Side-chain swaps in an antibody Fv directed at the TrkA RCK C-terminal domain

The starting design was an antibody Fv modelled against the RCK C-terminal domain of the Trk system potassium uptake protein TrkA homolog from Methanothermobacter thermautotrophicus. Binding was never measured; every structure and outcome here is a computational prediction.

Target sequence: ADLIVLGHGDAEILDMEIRSSKVVGKRVGDVSPTDKYIIVAIYNNGDLIIPQPDMVLERGTKVSVLVKTDAVKEATRRFTG

Starting design: VH: QVQLVQSGAEVKKPGSSVKVSCKASGYTFTDYYIHWVRQAPGQGLEWIGYINPSNGNTEYNQKFKDKATITADESTNTAYMELSSLRSEDTAVYYCARGHFWLAYWGQGTLVTVSS VL: DIQMTQSPSTLSASVGDRVTITCSASSSVILVHWYQQKPGKAPKLLIYTTFYLQSGVPARFSGSGSGTEFTLTISSLQPDDFATYYCHQALILPYTFGQGTKVEVK

This is the structural model for those sequences.
């Protein structure tokens, strides 16, 4: 879903590549969800995978993150470094 | 220790208005949105809208856009919802709740009864 | 608007039963939240983001699902669990709740 069109003052979905040492190697459930951002999709070879708490985030993993508009910089730094 | 305390029950006549308050404590008021949710007698939950207290921005369910006005007063850590042009079908319990994506903290509810 | 339809609307169960409540969205919502409500009380958050138990919620509660189909499961129903349960989507405006599932004594 494209929340930017419908909920533009609320939250948006951003595509990111996992690169931050603070996140690489951690389980999805250990870094998400928070009050400000939620990992809502993980992509493996172009295939969308619904995130499960026990999945491990690898460097270079492509994700979609639902982010409150005022937390975009924080979320980007957290996941991409 | 997060707490949302709402104003007391109201009995109103059709055509009047009512303003419900929701006083927040135990956290930094501007860090979280305040949502309003209604529950008519014997019915389920309906989302009315929210306010971001840090900048006053609101979002409304279009069903309630001409009925409800949501405001916040940062100096008193209090959110308000005003219902205008009251009709009998506006009789419901109105809740405030704090959250962004999910609603972890709720006020106790305010019963608004609209009757002749 | 996204319609959230819960099944069943009413469920009769005994203490110790495994209870499953489903929530079906009219289009994809990715994730849902679950609330418990007892008469005269405000709703109480049980599960957020489909899978995660809110602090203080017993481990007998669990959630699953994705896309348009979600479930709340109580592995062994306790007396405190007789209540009405609501699913909630807060991804697409307007945010919407399911119509509720009342779990009552058999």

Numbering is sequential along each chain rather than by an antibody convention. Binder residues are marked heavy or light, and all others belong to the target.

At the outset, heavy Phe101 in CDR-H3 lay against target Asp35, Lys36, Ile38, Leu66 and Lys68. Heavy Trp102 and light Tyr48, Thr49 and Tyr52 gathered around the target's Pro33 loop, while light Phe51 met Gln52 and Pro53. Light Ile30, Leu31 and Leu91 rested on the strand residues Val40, Ile38 and Leu66, respectively. Hydrogen bonds ran from heavy Tyr32 to Asp35, and from heavy Tyr50 and light Tyr95 to Asp10.

1. Heavy H100T + light I30L + light V32L was predicted to strengthen binding and became the current lead. In CDR-H3, heavy His100 had only grazed target Asp35, Lys36 and Lys68, whereas the smaller threonine settled against Lys68. Light Leu30 kept the Val40 contact, and light position 32 stayed off the target. The pose shifted, bringing CDR-H2 hydrogen bonds to Gly7 and His8, so the gain may have reflected better seating overall.

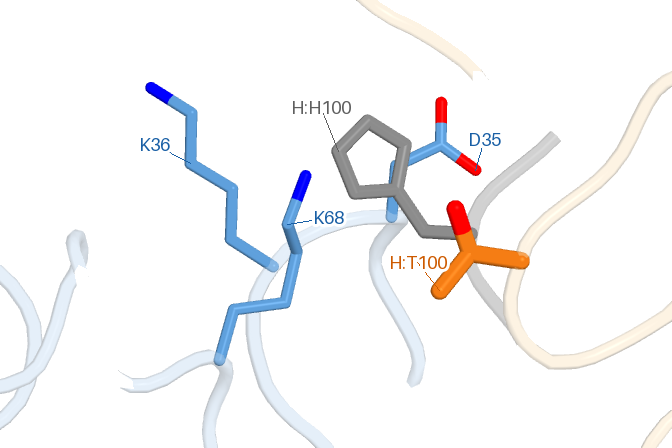
Heavy H100T is shown beside target Asp35, Lys36 and Lys68, with the old side chain gray, the new one orange and target residues blue. These views use one predicted model apiece and draw its polar contacts as dashes; the discussion ignores those that don't recur across predictions.

2. With heavy T100E + light Y48G + light T49Y, the modelled interaction got weaker, and the swaps were dropped. Heavy Glu100 formed a salt bridge with target Lys68, but both light positions left Pro33: glycine had no side chain to offer, and tyrosine reached Ile38 and Val40 instead. The pose moved and heavy Tyr32 lost its bond to Asp35. These losses plausibly outweighed the charge pair.

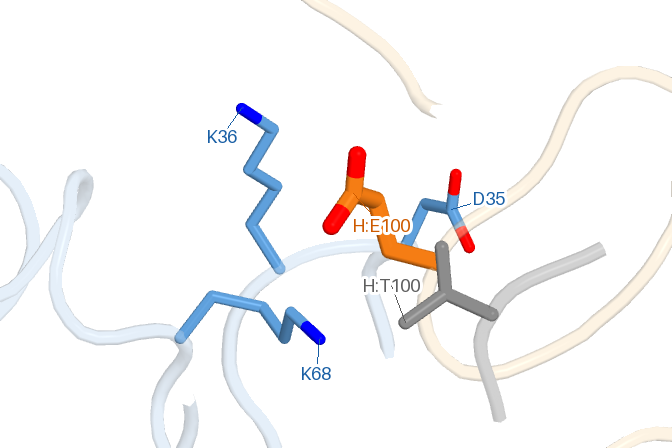
Heavy T100E is shown with target Asp35, Lys36 and Lys68.

3. Light L31A + light I92Y was expected to reduce affinity sharply, leaving the current lead in place. Shortening light Leu31 in CDR-L1 removed its hydrophobic contact with target Ile38. In CDR-L3, light Ile92 had just brushed Ile4, while the bulkier tyrosine leaned on Leu6. Either change could have driven the accompanying shift in pose, which broke heavy Tyr33's hydrogen bond to Asp10.

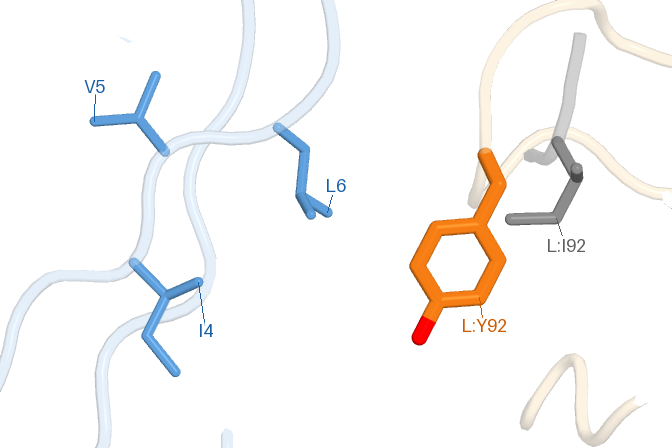
Light I92Y is shown with target Ile4, Val5 and Leu6.

4. Heavy Y33L + heavy T100Y was predicted to improve binding, and both swaps were carried forward. In CDR-H1, heavy position 33 traded a hydrogen bond to target Asp10 for nonpolar contact with Leu6. Heavy Tyr100 retained Lys68, extended to Leu6 and Asp10, and bonded to the Asp10 backbone. Heavy Tyr50 and Asn52 also gained bonds to Asp10, which probably helped offset contacts lost at His8 and Val5.

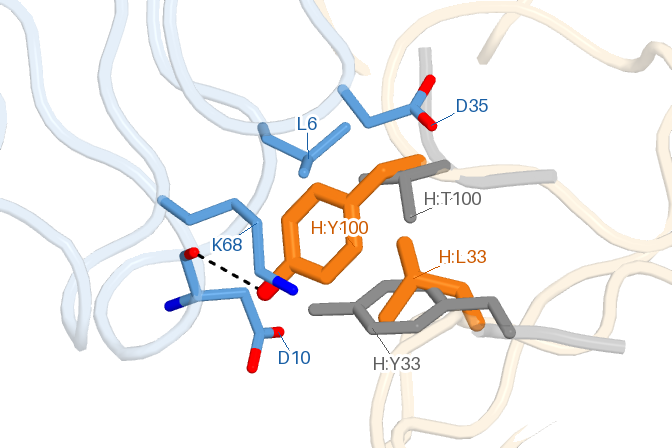
Heavy T100Y and Y33L are shown with target Leu6, Asp10, Asp35 and Lys68.

5. The modelled interaction became much weaker with heavy D31E + heavy Y32P + heavy W102I, which was discarded. Heavy Glu31 preserved the backbone bond to target Lys68, but proline could not replace heavy Tyr32's hydrogen bond to Asp35. Heavy Ile102 bonded to Asp35 through its backbone, yet lacked tryptophan's broad coverage of Pro33, Thr34 and Ile38. Removing these aromatic rings was the likely cost.

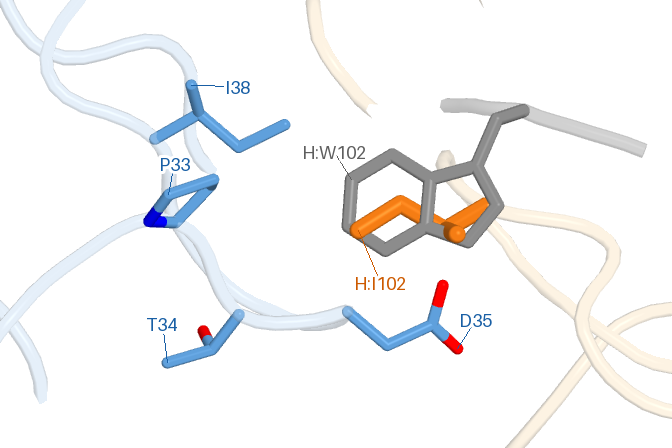
Heavy W102I is shown with target Pro33, Thr34, Asp35 and Ile38.

6. Heavy N52K + heavy F101V + light L30W was predicted to impair binding severely and was not kept. The variant could not be placed reliably, so its contacts were unknown. In the current lead, heavy Asn52 bonded to target Asp10, heavy Phe101 covered Ile38 and Leu66, and light Leu30 fitted against Ile4, Val40 and Ile50. Large size changes at any of these sites might have spoiled the fit.

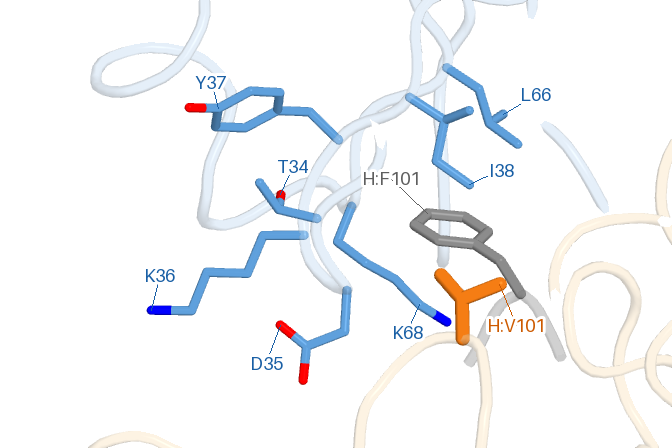
Heavy F101V is shown with target Thr34 through Ile38, Leu66 and Lys68.

7. Heavy N55V + light F51W was expected to reduce affinity, so the current lead stood. Valine, lacking a side-chain donor, gave up heavy Asn55's hydrogen bond from CDR-H2 to target Asp10. Light Trp51 in CDR-L2 met Gln52 and Pro53 just as phenylalanine had. The missing bond, along with lost packing on Leu6 elsewhere, seemed the likelier explanation.

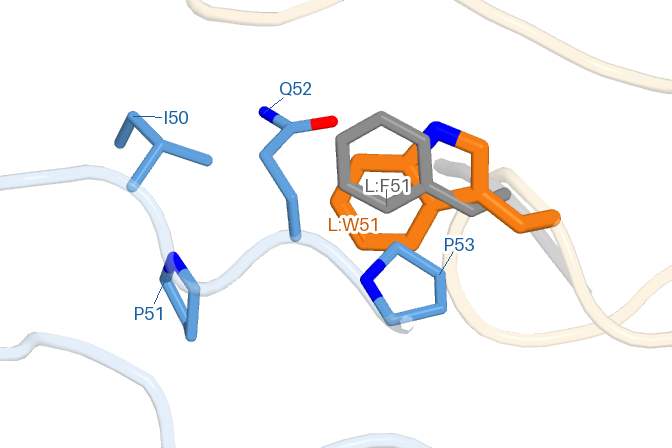
Light F51W is shown with target Ile50, Pro51, Gln52 and Pro53.

8. Binding was predicted to weaken greatly with heavy Y50F + light Y52A, and neither swap was retained. Without its hydroxyl, heavy residue 50 lost its bond to target Asp10 and also left Leu6. Light Tyr52 in CDR-L2 had spanned Gly29, Pro33 and Pro53, but alanine reached only Pro33. Aromatic rings pack well on proline, so either swap could have been costly.

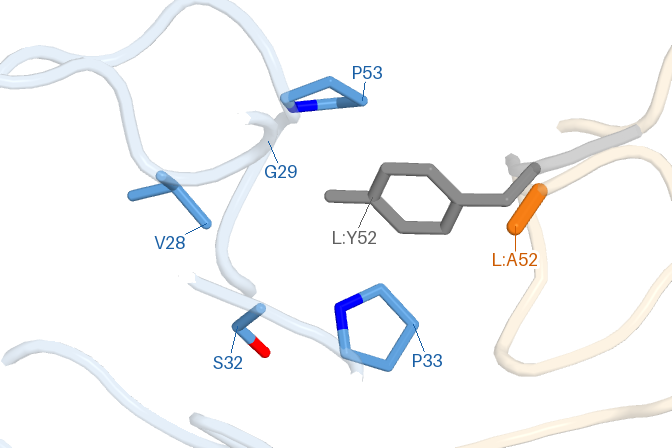
Light Y52A is shown with target Val28, Gly29, Ser32, Pro33 and Pro53.

9. Heavy Y100Q + heavy W102F + light F51Y weakened the modelled interaction and was set aside. Heavy Gln100 still bonded to the target's Asp10 backbone but left Leu6. The smaller heavy Phe102 touched Thr34 and Asp35 while giving up Pro33 and Ile38. Light Tyr51 added a hydrogen bond to Gln52, which apparently did not repay the lost nonpolar contact.

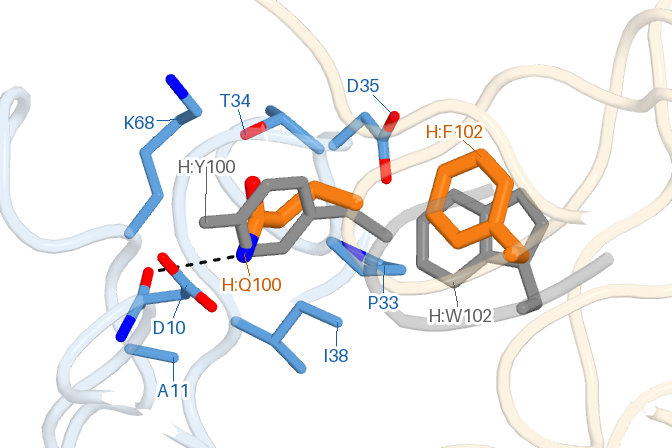
Heavy Y100Q and W102F are shown with target Asp10, Pro33, Thr34, Asp35, Ile38 and Lys68.

10. Heavy N57K + heavy F101M + light Y52I was expected to reduce affinity markedly and did not displace the current lead. The pose shifted, and heavy position 57 exchanged its hydrogen bond to target Asp10 for a salt bridge with Asp70. Flexible heavy Met101 still reached Ile38 and Leu66, but light Ile52 lost Gly29 and Pro53. The new charge pair seemingly made a poor substitute for the earlier fit.

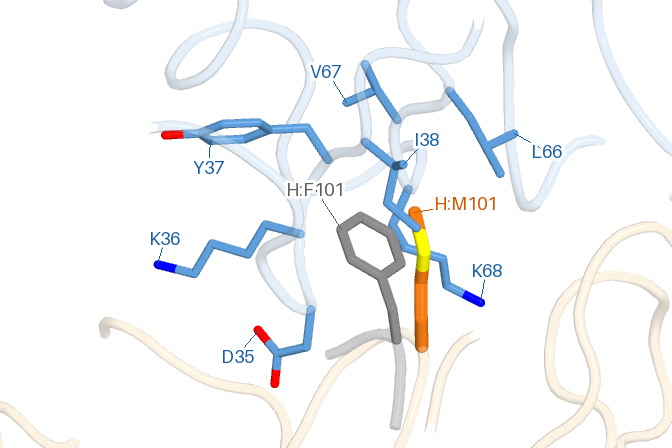
Heavy F101M is shown with target Asp35 through Ile38 and Leu66 through Lys68, with the old binder laid onto the new pose.

11. Heavy L33W + heavy Y100M + light V29L was predicted to strengthen binding, giving a new current lead. Heavy Trp33 lay against target Asp10, where leucine had touched Leu6, and heavy Met100 kept only tyrosine's Lys68 contact. Light position 29 remained off the target, although neighbouring light Leu30 gained Leu48. Bulk added at one heavy position may have complemented bulk removed at the other, but the contacts did not clearly explain the gain.

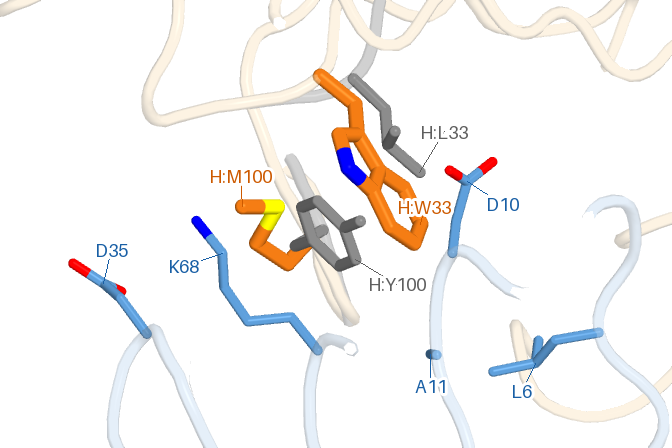
Heavy Y100M and L33W are shown with target Leu6, Asp10, Ala11, Asp35 and Lys68.

12. Heavy Y32K + heavy F101E + light L30K was predicted to impair binding drastically and was abandoned. No dependable pose emerged. Heavy Phe101 had rested on target Ile38, Leu66 and Val67, and light Leu30 on Val40 and Leu48; burying charges on such nonpolar surfaces would presumably be unfavorable. The heavy Tyr32 hydroxyl that bonded to Asp35 was also gone.

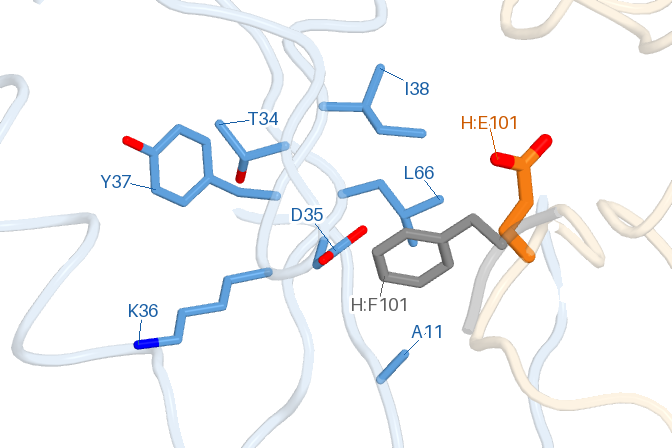
Heavy F101E is shown with target Ala11, Thr34 through Ile38 and Leu66, with the variant laid onto the earlier design's pose.

13. For heavy F101V + light Y52Q, the modelled interaction was far weaker, and the current lead was unchanged. Again the placement was too uncertain to read contacts. Valine was probably too short to cover the target's Ile38 and Leu66 patch, while glutamine offered no ring for Pro33 and Pro53.

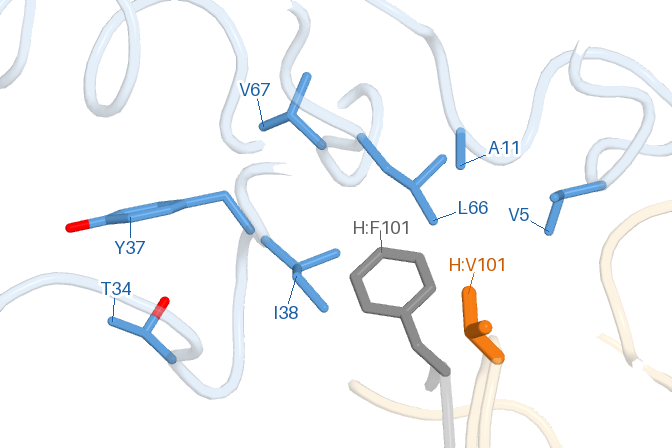
Heavy F101V is shown with target Val5, Ala11, Thr34, Tyr37, Ile38, Leu66 and Val67.

14. Heavy W33D + light L30I was expected to reduce affinity and was not adopted. Heavy Asp33 formed a salt bridge with target Lys68 but sat close to Asp10, where tryptophan had packed. Repulsion between the carboxylates may explain why heavy Asn52 and Asn55 lost their Asp10 bonds. Light Ile30 kept Val40 and exchanged Leu48 for Ile4.

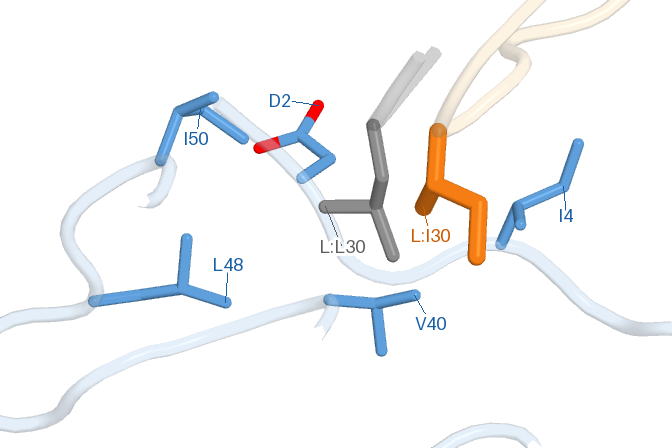
Light L30I is shown with target Asp2, Ile4, Val40, Leu48 and Ile50.

15. Heavy N52D + heavy F101L + light L30F was predicted to weaken binding substantially and was also left behind. In a shifted pose, heavy Asp52 lost asparagine's bond to target Asp10 and lay near another acid, Asp70. Heavy Leu101 kept Ile38 but left Leu66 and Val67, and light Phe30 moved from Val40 and Leu48 to Ile13. Charge repulsion and altered hydrophobic shape may both have contributed.

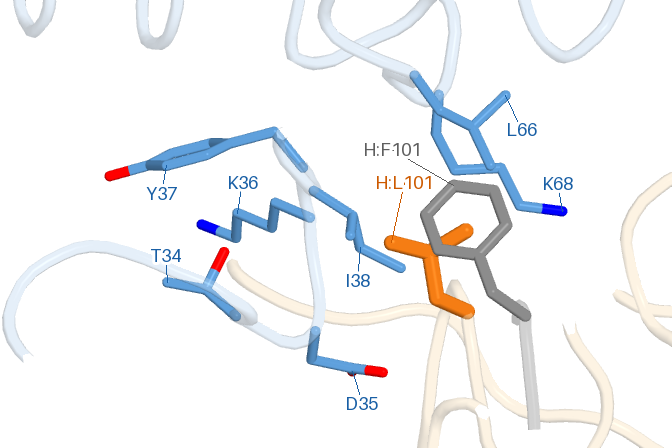
Heavy F101L is shown with target Thr34 through Ile38, Leu66 and Lys68.

The best design overall came from trial 11, differing from the start by heavy Y33W + heavy H100M + light V29L + light I30L + light V32L. It had a confidently modelled interface and was predicted to bind far more strongly than the starting design.

Final design: VH: QVQLVQSGAEVKKPGSSVKVSCKASGYTFTDYWIHWVRQAPGQGLEWIGYINPSNGNTEYNQKFKDKATITADESTNTAYMELSSLRSEDTAVYYCARGMFWLAYWGQGTLVTVSS VL: DIQMTQSPSTLSASVGDRVTITCSASSSLLLLHWYQQKPGKAPKLLIYTTFYLQSGVPARFSGSGSGTEFTLTISSLQPDDFATYYCHQALILPYTFGQGTKVEVK

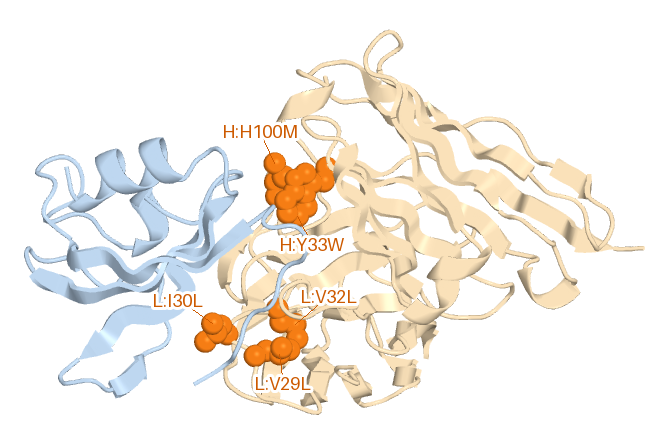
The whole final complex is shown with the target pale blue, the binder pale orange and side chains that differ from the start as orange spheres.

Because swaps always came in groups, preferences at single positions remained inferences. The predictions favored hydrophobic cover for the target's strands: heavy Phe101 on Ile38, Leu66 and Val67, light Leu31 on Ile38, and light Leu30 on Val40 and Leu48. They favored aromatic rings around Pro33 and Pro53, notably heavy Trp102 and light Tyr48 and Tyr52. Every variant replacing heavy Phe101 or light Tyr52 fared far worse.

For the target's acids, the predictions favored neutral hydrogen-bond donors: heavy Tyr50, Asn52, Asn55 and Asn57 around Asp10, with heavy Trp33 packed alongside, and heavy Tyr32 at Asp35. Heavy position 100 accommodated threonine, tyrosine or methionine against Lys68. The changes to avoid, on this evidence, were shrinking the aromatic anchors, putting charges on the hydrophobic patches, placing acids near Asp10, and trading established contacts for salt bridges, which appeared only in variants predicted to bind more weakly.